The target is the periplasmic divalent cation tolerance protein CutA from Sphingomonadaceae.

Target sequence: MSEKIALVYTLFGSTEEARRVAMILIEEKLIVCANHLAPVVSQYLWEGELVEDQEHPSLFKTSDSNVAATMARLKELHGYDTPAILSWLADRAEPAFDNWVKAQLQRT

Starting antibody Fv, with VH and VL each numbered sequentially: VH: EVQLVQSGAEVKKPGESLKISCKGSGYTRTSPNTGWVRQMPGKGLEWMGIIYPLTSVTRYSPSFQGQVTISADKSITTAYLQWSSLKASDTAMYYCARDDDSKQTGFEYWGQGTLVTVSS VL: DIVMTQTPLSSPVTLGQPASISCRSSQSLFPDLLPLFLSWLQQRPGQPPRLLIYKASSRASGVPDRFSGSGAGTDFTLKISRVEAEDVGVYYCMQDMFSRITFGGGTKVEIK

Here is the predicted structure of the unmutated complex.
């Protein structure tokens, strides 16, 4: 059965924190790699008021079977009380990349 | 309150095997990483290795690779440090440490230590 | 591996006076991130180590504000603004980047 690659998305208060968390997740073999995206303006309601913040989004790549563990670990490592942590599956992956991902997540 | 309780002191002879334990309690959080630290008599701290319970991945300091085995039970509440054949130079205090309540890093929780004495 | 070098090896201090402990790392591929992985530990006589400072400057829970950490790049400092009798012990810097965790050699603080 072919296991799909999953993308996990969250935002951090700084680029340095995003890089720190990514290094930990790679070391623990929960993810294969991370993309740290350009800063965004986040808009949301906080205690009834519209708030704007700058945030630093990251995309983590892993296997579908690692998603639950990765999201749980992100919750532990994240600096926010209620971080946005989302995931979705890649429908397809280029075969050489797919093989590389599986090799990187091998736990020996 | 989080507590790490290590198994009791051991007196062994060279060539004997040994497995010491570190049991955590009081957690309200998910799977903490457990590290092991050696302190030889009158000396500083030496990192031995760590286990990541979510993935069961172990990583060792180069000085300890192949010298010890770090493991954890299925419930992830107890971690172990194990020798297949002890040497007199293994005489030391051994601490376990965990980082489960620190979202930031570091080893916030430390066991009381297990003294291992290896002598003929 | 990152080598952590502490100075001084021993710091005898008059009660109520300040103490300062230095920790220098060897070269790192990511010196801008090293502060995020830098901790200070206290080991009182006969006790296990205790976390004092993490991320170079953040005090761990229950640590008095007379302890402060600072530093960037490869140079880090732990300061005790007024040494008390309970501060006697050995202090270690530690880095935990890439699970290649290394400790400094330790600095003994004692009352003279």
């Amino acid at each position: 059965m072919s296991e799909k690659i999953a993308l996990v998305y969250t935002l951090f208060g700084s680029t340095e924190e995003a890089r720190r968390v990514a290094m930990i997740l790679i070391e623990e073999k929960l993810i294969v790699c991370a993309n740290h995206l350009a800063p965004v303006v986040s808009q949301y309601l906080w205690e009834g008021e519209l708030v704007e913040d700058q945030e630093h989004p990251s995309l983590f790549k892993t296997s579908d079977s690692n998603v639950a563990a990765t999201m749980a670990r992100l919750k532990e490592l994240h600096g926010y009380d209620t971080p946005a942590i989302l995931s979705w599956l890649a429908d397809r992956a280029e075969p050489a990349f797919d093989n590389w991902v599986k090799a990187q997540l091998q736990r020996t | 309150e989080v507590q790490l309780v290590q198994s009791g002191a051991e007196v062994k002879k060279p060539g004997e095997s040994l497995k010491i334990s570190c049991k955590g309690s009081g957690y309200t959080r998910t799977s903490p990483n457990t590290g092991w630290v050696r302190q030889m008599p009158g000396k500083g701290l030496e990192w031995m290795g760590i286990i990541y319970p979510l993935t069961s991945v172990t990583r060792y300091s180069p000085s300890f690779q192949g010298q010890v085995t770090i493991s954890a039970d299925k419930s992830i509440t107890t971690a172990y440090l194990q020798w297949s054949s002890l040497k007199a130079s293994d005489t030391a205090m051994y601490y376990c440490a965990r980082d489960d309540d620190s979202k930031q890093t570091g080893f916030e929780y430390w066991g009381q230590g297990t003294l291992v004495t290896v002598s003929s | 591996d990152i080598v952590m070098t502490q100075t001084p090896l021993s710091s005898p201090v008059t009660l109520g006076q300040p103490a300062s402990i230095s920790c220098r790392s060897s070269q790192s591929l990511f010196p801008d991130l090293l502060p995020l992985f830098l901790s200070w530990l206290q080991q009182r006589p006969g006790q296990p180590p205790r976390l004092l400072i993490y991320k170079a400057s953040s005090r761990a829970s229950g640590v008095p504000d007379r302890f402060s950490g600072s530093g960037a790049g490869t140079d880090f400092t732990l300061k005790i603004s007024r040494v008390e009798a309970e501060d006697v012990g050995v202090y270690y810097c530690m880095q935990d980047m890439f699970s290649r965790i290394t400790f400094g050699g330790g600095t003994k603080v004692e009352i003279k």

Every structure and effect here is computed rather than measured, with designs ranked by comparing their predicted interfaces.

Q: What happens with VH T55->L and R59->S in CDR-H2, plus VL F37->Y in CDR-L1?

A: Predicted binding is greatly reduced, so the starting design remains the template, the best design so far. In it, VH T55 and R59 hydrogen-bond to the target backbone at E28 and E27 respectively, R59 also forms a salt bridge with target E27, and VL F37 rests against target R20 and M23. The variant cannot be placed reliably, but losing a hydroxyl and a long cationic side chain may undo those polar links.

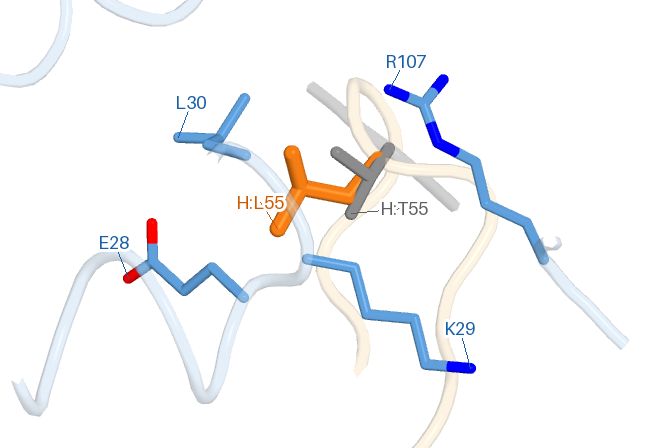
VH T55->L laid onto the template's pose near target E28, K29, L30 and R107, with the old side chain gray, the new one orange and target residues blue. Here and below, any dashes link polar atoms that lie close in one sampled model; the discussion ignores those that don't recur across predictions.

Q: How about two glutamates, VH N33->E in CDR-H1 and Q104->E in CDR-H3?

A: This step comes out far behind in the prediction. VH N33 hydrogen-bonds to target E28, while VH Q104 only grazes target E17, R20 and G79. No dependable pose emerges, though both edits put acid near acid, making repulsion a reasonable guess.

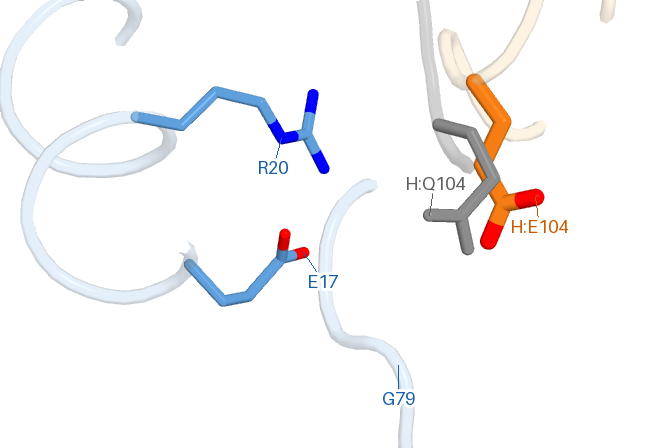
VH Q104->E beside target E17, R20 and G79.

Q: What do VH V57->L and R59->Q do in CDR-H2?

A: They sharply reduce predicted binding and leave the pose uncertain. VH V57 lies against target K29, where leucine may fit less well. Glutamine at VH 59 can still donate hydrogen bonds but, like serine earlier, has no charge to offer target E27.

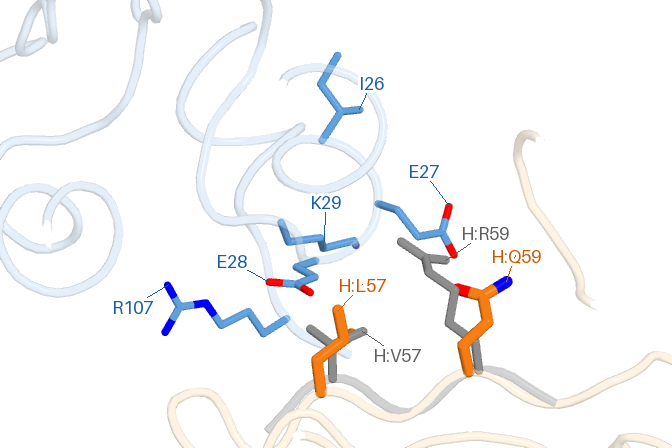
VH V57->L and R59->Q overlaid on the template's pose, with target I26, E27, E28, K29 and R107.

Q: What if VL F37->Y is paired with VL F98->K in CDR-L3?

A: The pair falls far behind in the prediction. Both phenylalanines touch M23 on a target helix. The new contacts cannot be trusted, but a hydroxyl and a charged amine plausibly make a poorer cover for that greasy methionine.

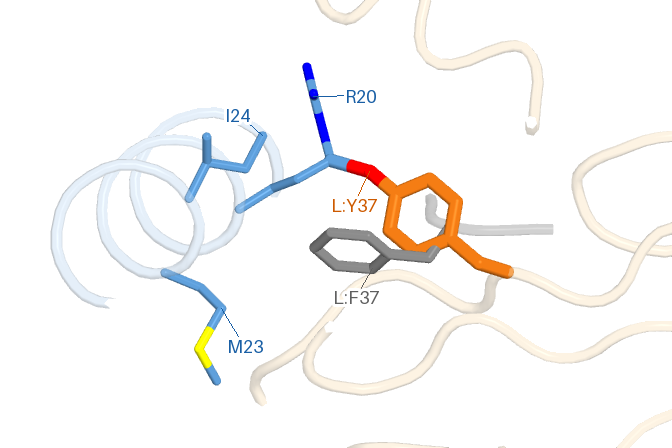
VL F37->Y with target R20, M23 and I24.

Q: How do VH T30->Y in CDR-H1, VL L36->K in CDR-L1 and VL F98->Y fare together?

A: Predicted binding is much reduced, with no clear placement on the target. In the template, VH T30 skims target E76, VL L36 sits against target E16 and R20, and VL F98 meets target M23. Lysine might be repelled by that arginine, although either tyrosine could also be responsible.

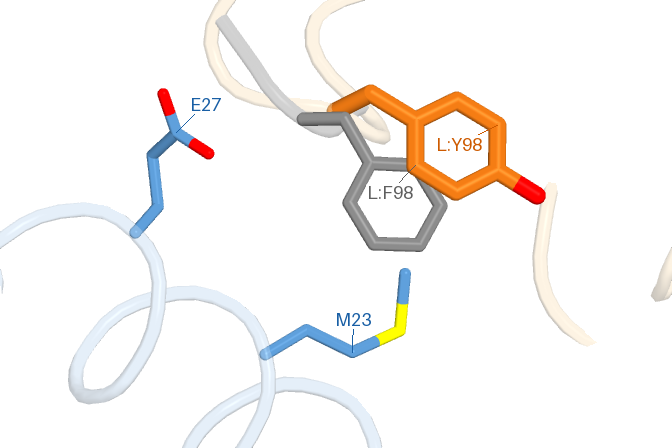
VL F98->Y superimposed on the template's pose near target M23 and E27.

Q: What follows from VH N33->I, VH Y52->S in CDR-H2 and VL F37->V?

A: The variant lands far behind in the prediction. Isoleucine cannot make VH N33's hydrogen bond to target E28. Two rings also disappear: VH Y52, which covers target E27 and E28, and VL F37, over target R20 and M23. Lost packing is a likely cost, though there is no reliable pose to check.

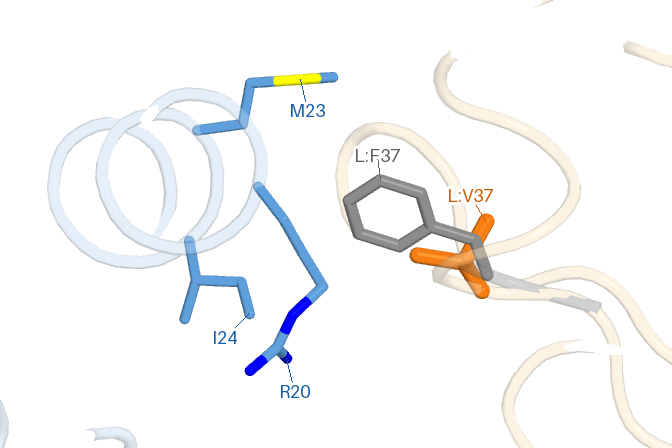
VL F37->V laid onto the template's pose beside target R20, M23 and I24.

Q: And VH K103->G in CDR-H3 with VL L33->I in CDR-L1?

A: Predicted binding is improved, and both edits enter the template. VL I33 keeps leucine's contacts with target E16 and R19 and also reaches M23. VH 103 hardly meets the target either way, but its neighbor Q104 gains a hydrogen bond to the backbone of target E76. Glycine may let the loop settle differently, though this step cannot separate the two edits.

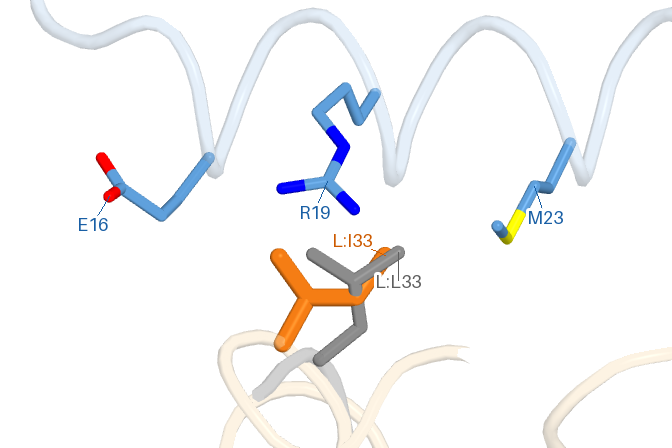
VL L33->I with target E16, R19 and M23.

Q: What comes of VH P53->S in CDR-H2, VH D99->E in CDR-H3 and VL S99->R in CDR-L3?

A: Predicted binding is essentially unchanged, so the template stays. Neither residue at VH 53 holds a lasting target contact. VH 99 trades its salt bridge with target R73 for a spot near the like-charged target E28, and VL R99 touches target E27 without serine's hydrogen bonds. VH R29 also loses its salt bridge to target E76. These contacts do not explain the even result.

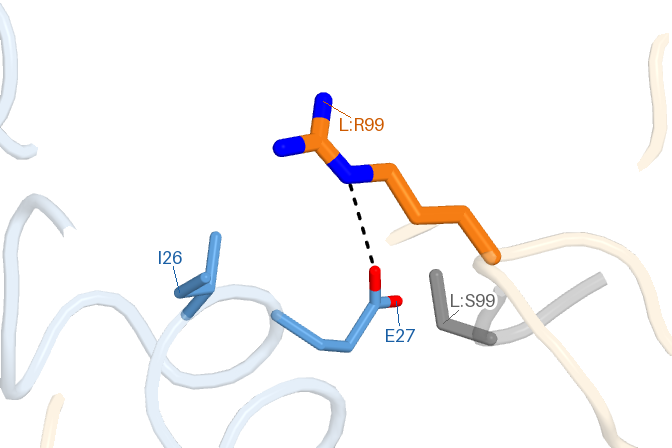
VL S99->R next to target I26 and E27.

Q: Where do VH V57->N and VL D32->Y in CDR-L1 leave the design?

A: Far behind in the prediction, and without a trustworthy pose. The template's VH V57 nestles against target K29 and R107, and VL D32 forms a salt bridge with target R19. Tyrosine gives up that charge, while asparagine may suit the hydrocarbon stems of lysine and arginine less well than valine does.

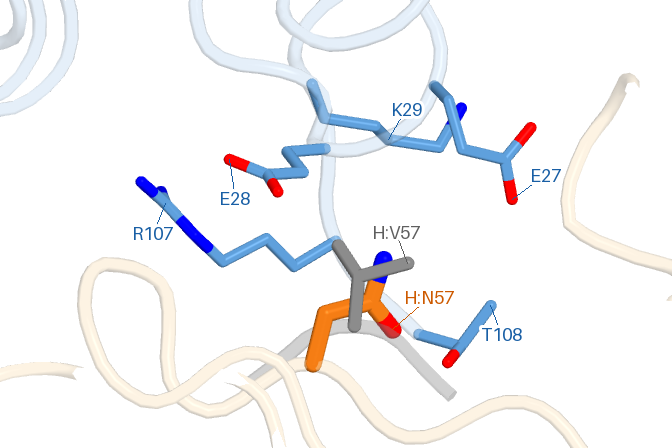
VH V57->N among target E27, E28, K29, R107 and T108.

Q: What about VH D99->E and G106->K in CDR-H3, with the reversal VL I33->L?

A: This step comes out ahead in the prediction, and all three edits carry forward. VH K106 forms a salt bridge with target E27, where glycine had no consistent contact. VH E99 keeps the bridge to target R73 this time, despite sitting near target E28 and E76, and the backbone of VH G103 gains a hydrogen bond to target R20. The new links may outweigh the contacts lost between VL 33 and target M23, and between VH Q104 and target E76 and L77.

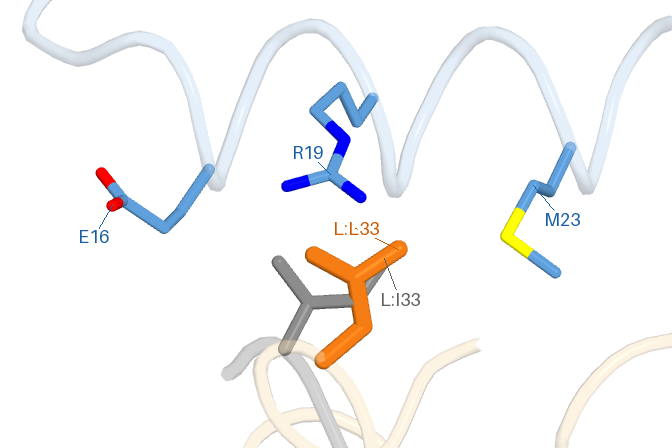
VL I33->L beside target E16, R19 and M23.

Q: How does the design respond to VH L54->F in CDR-H2 and VH G103->Q?

A: Predicted binding is reduced, and neither edit is kept. VH 54 shifts from target L30 to R73 and E76. VH Q103 retains the backbone bond to target R20, adds a hydrogen bond to R73 and leans on E76 and L77. The interface looks richer, so the contacts alone do not account for the drop.

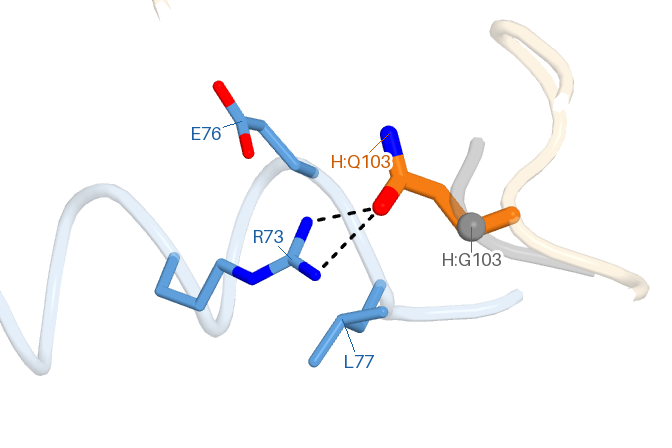
VH G103->Q with target R73, E76 and L77.

Q: What is the effect of the adjacent edits VL D32->G and L33->F?

A: A large reduction in predicted binding follows, and the pose becomes unreliable. Glycine, like tyrosine before it, removes the acid that pairs with target R19. Phenylalanine may also be too bulky against target E16 and R19, where leucine and isoleucine both fit.

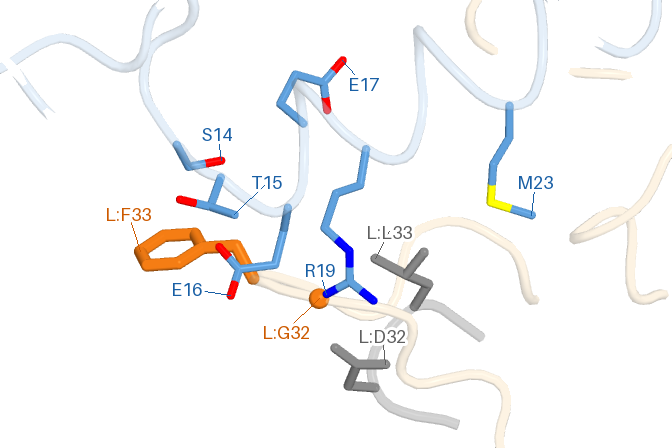
VL D32->G and L33->F overlaid on the template's pose, with target residues including E16, E17, R19 and M23.

Q: What if two aromatics go in, VH N33->Y and V57->W?

A: They come out far behind in the prediction. VH Y33 presses against target E28 without asparagine's hydrogen bond, and VH W57 contacts target E27 instead of K29 and R107. Nearby, VH Y52 loses its hold on target E27, and VH T55 its bond to the target E28 backbone. VH R59 and VL S99 gain polar links to target E27, but on balance the large rings seem to disturb a close fit.

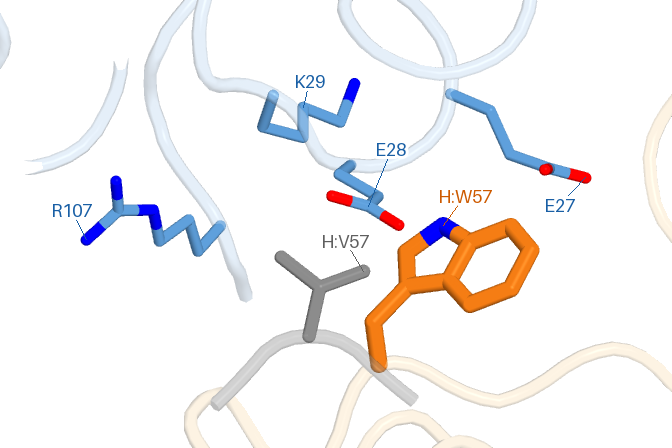
VH V57->W near target E27, E28, K29 and R107.

Q: How do VL F37->E and F98->Y compare with the template?

A: Predicted binding is heavily reduced. VL F37 covers target R20 and M23, and VL F98 now spans target M23, I26 and E27. Glutamate could in principle pair with the arginine, but no convincing pose appears. Added polarity around the methionine is again a plausible cause.

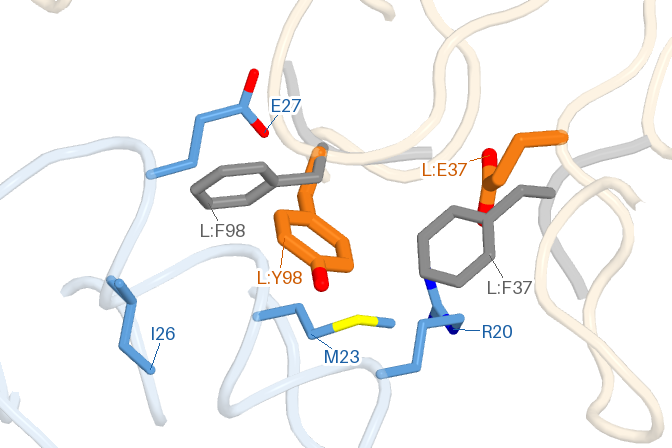
VL F37->E and F98->Y with target R20, M23, I26 and E27.

Q: What happens when VH E108->G in CDR-H3 accompanies VL S99->R?

A: Predicted binding is improved, and the template takes both edits. VL S99 has no persistent target contact at this stage, whereas R99 rests on target E27 and hydrogen-bonds to it through its own backbone. VH 108 makes no steady contact before or after. Both edits make the binder more positive, which may suit this glutamate-rich site, but neither is tested alone.

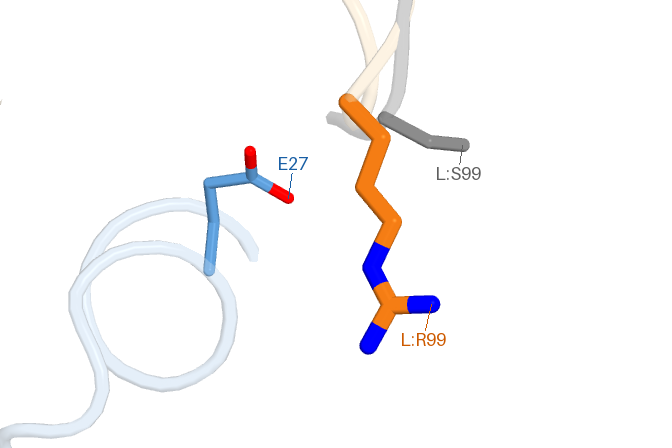
VL S99->R beside target E27.

The best design overall carries VH D99->E, K103->G, G106->K and E108->G, plus VL S99->R. It comes out far ahead of the start in the prediction, and its interface is modelled with moderate confidence.

Its sequence: VH: EVQLVQSGAEVKKPGESLKISCKGSGYTRTSPNTGWVRQMPGKGLEWMGIIYPLTSVTRYSPSFQGQVTISADKSITTAYLQWSSLKASDTAMYYCAREDDSGQTKFGYWGQGTLVTVSS VL: DIVMTQTPLSSPVTLGQPASISCRSSQSLFPDLLPLFLSWLQQRPGQPPRLLIYKASSRASGVPDRFSGSGAGTDFTLKISRVEAEDVGVYYCMQDMFRRITFGGGTKVEIK

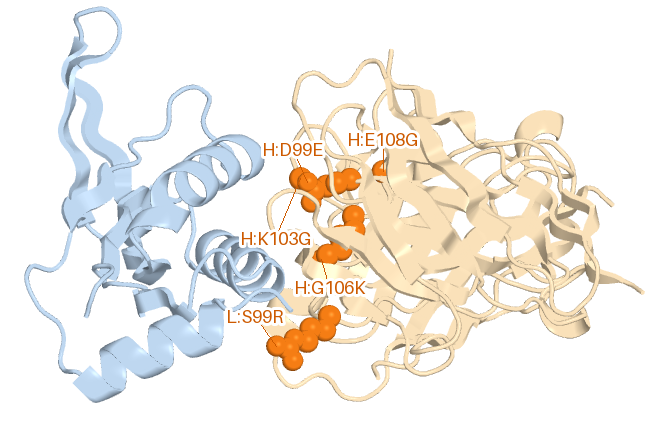
The whole final complex, with the target pale blue, the binder pale orange and side chains that differ from the start as orange spheres.

So what does CutA want from a binder? Because every step combines edits, the preferences at single positions are inferences. Around target E27, E28 and K29, the predictions favor hydrogen-bonding side chains at VH N33, T55 and R59, an aromatic at VH Y52 and a compact hydrophobe at VH V57. Along the target helix from E16 to I26, they favor nonpolar cover from VL L33, L36, F37, M97 and F98, edged by salt bridges from VL D32 to target R19 and from the unedited VL K55 to target E17.

The room for predicted improvement lies mainly in CDR-H3 and CDR-L3. The favored combination has an acid at VH 99 facing target R73, glycine at VH 103 and 108, and basic residues at VH 106 and VL 99, although neither of those two shows a salt bridge in the final model. The predictions disfavor variants that add polarity around target M23, remove the charge of VL D32 or VH R59, put an acid at VH 33, or crowd VH 33 and 57 with large rings.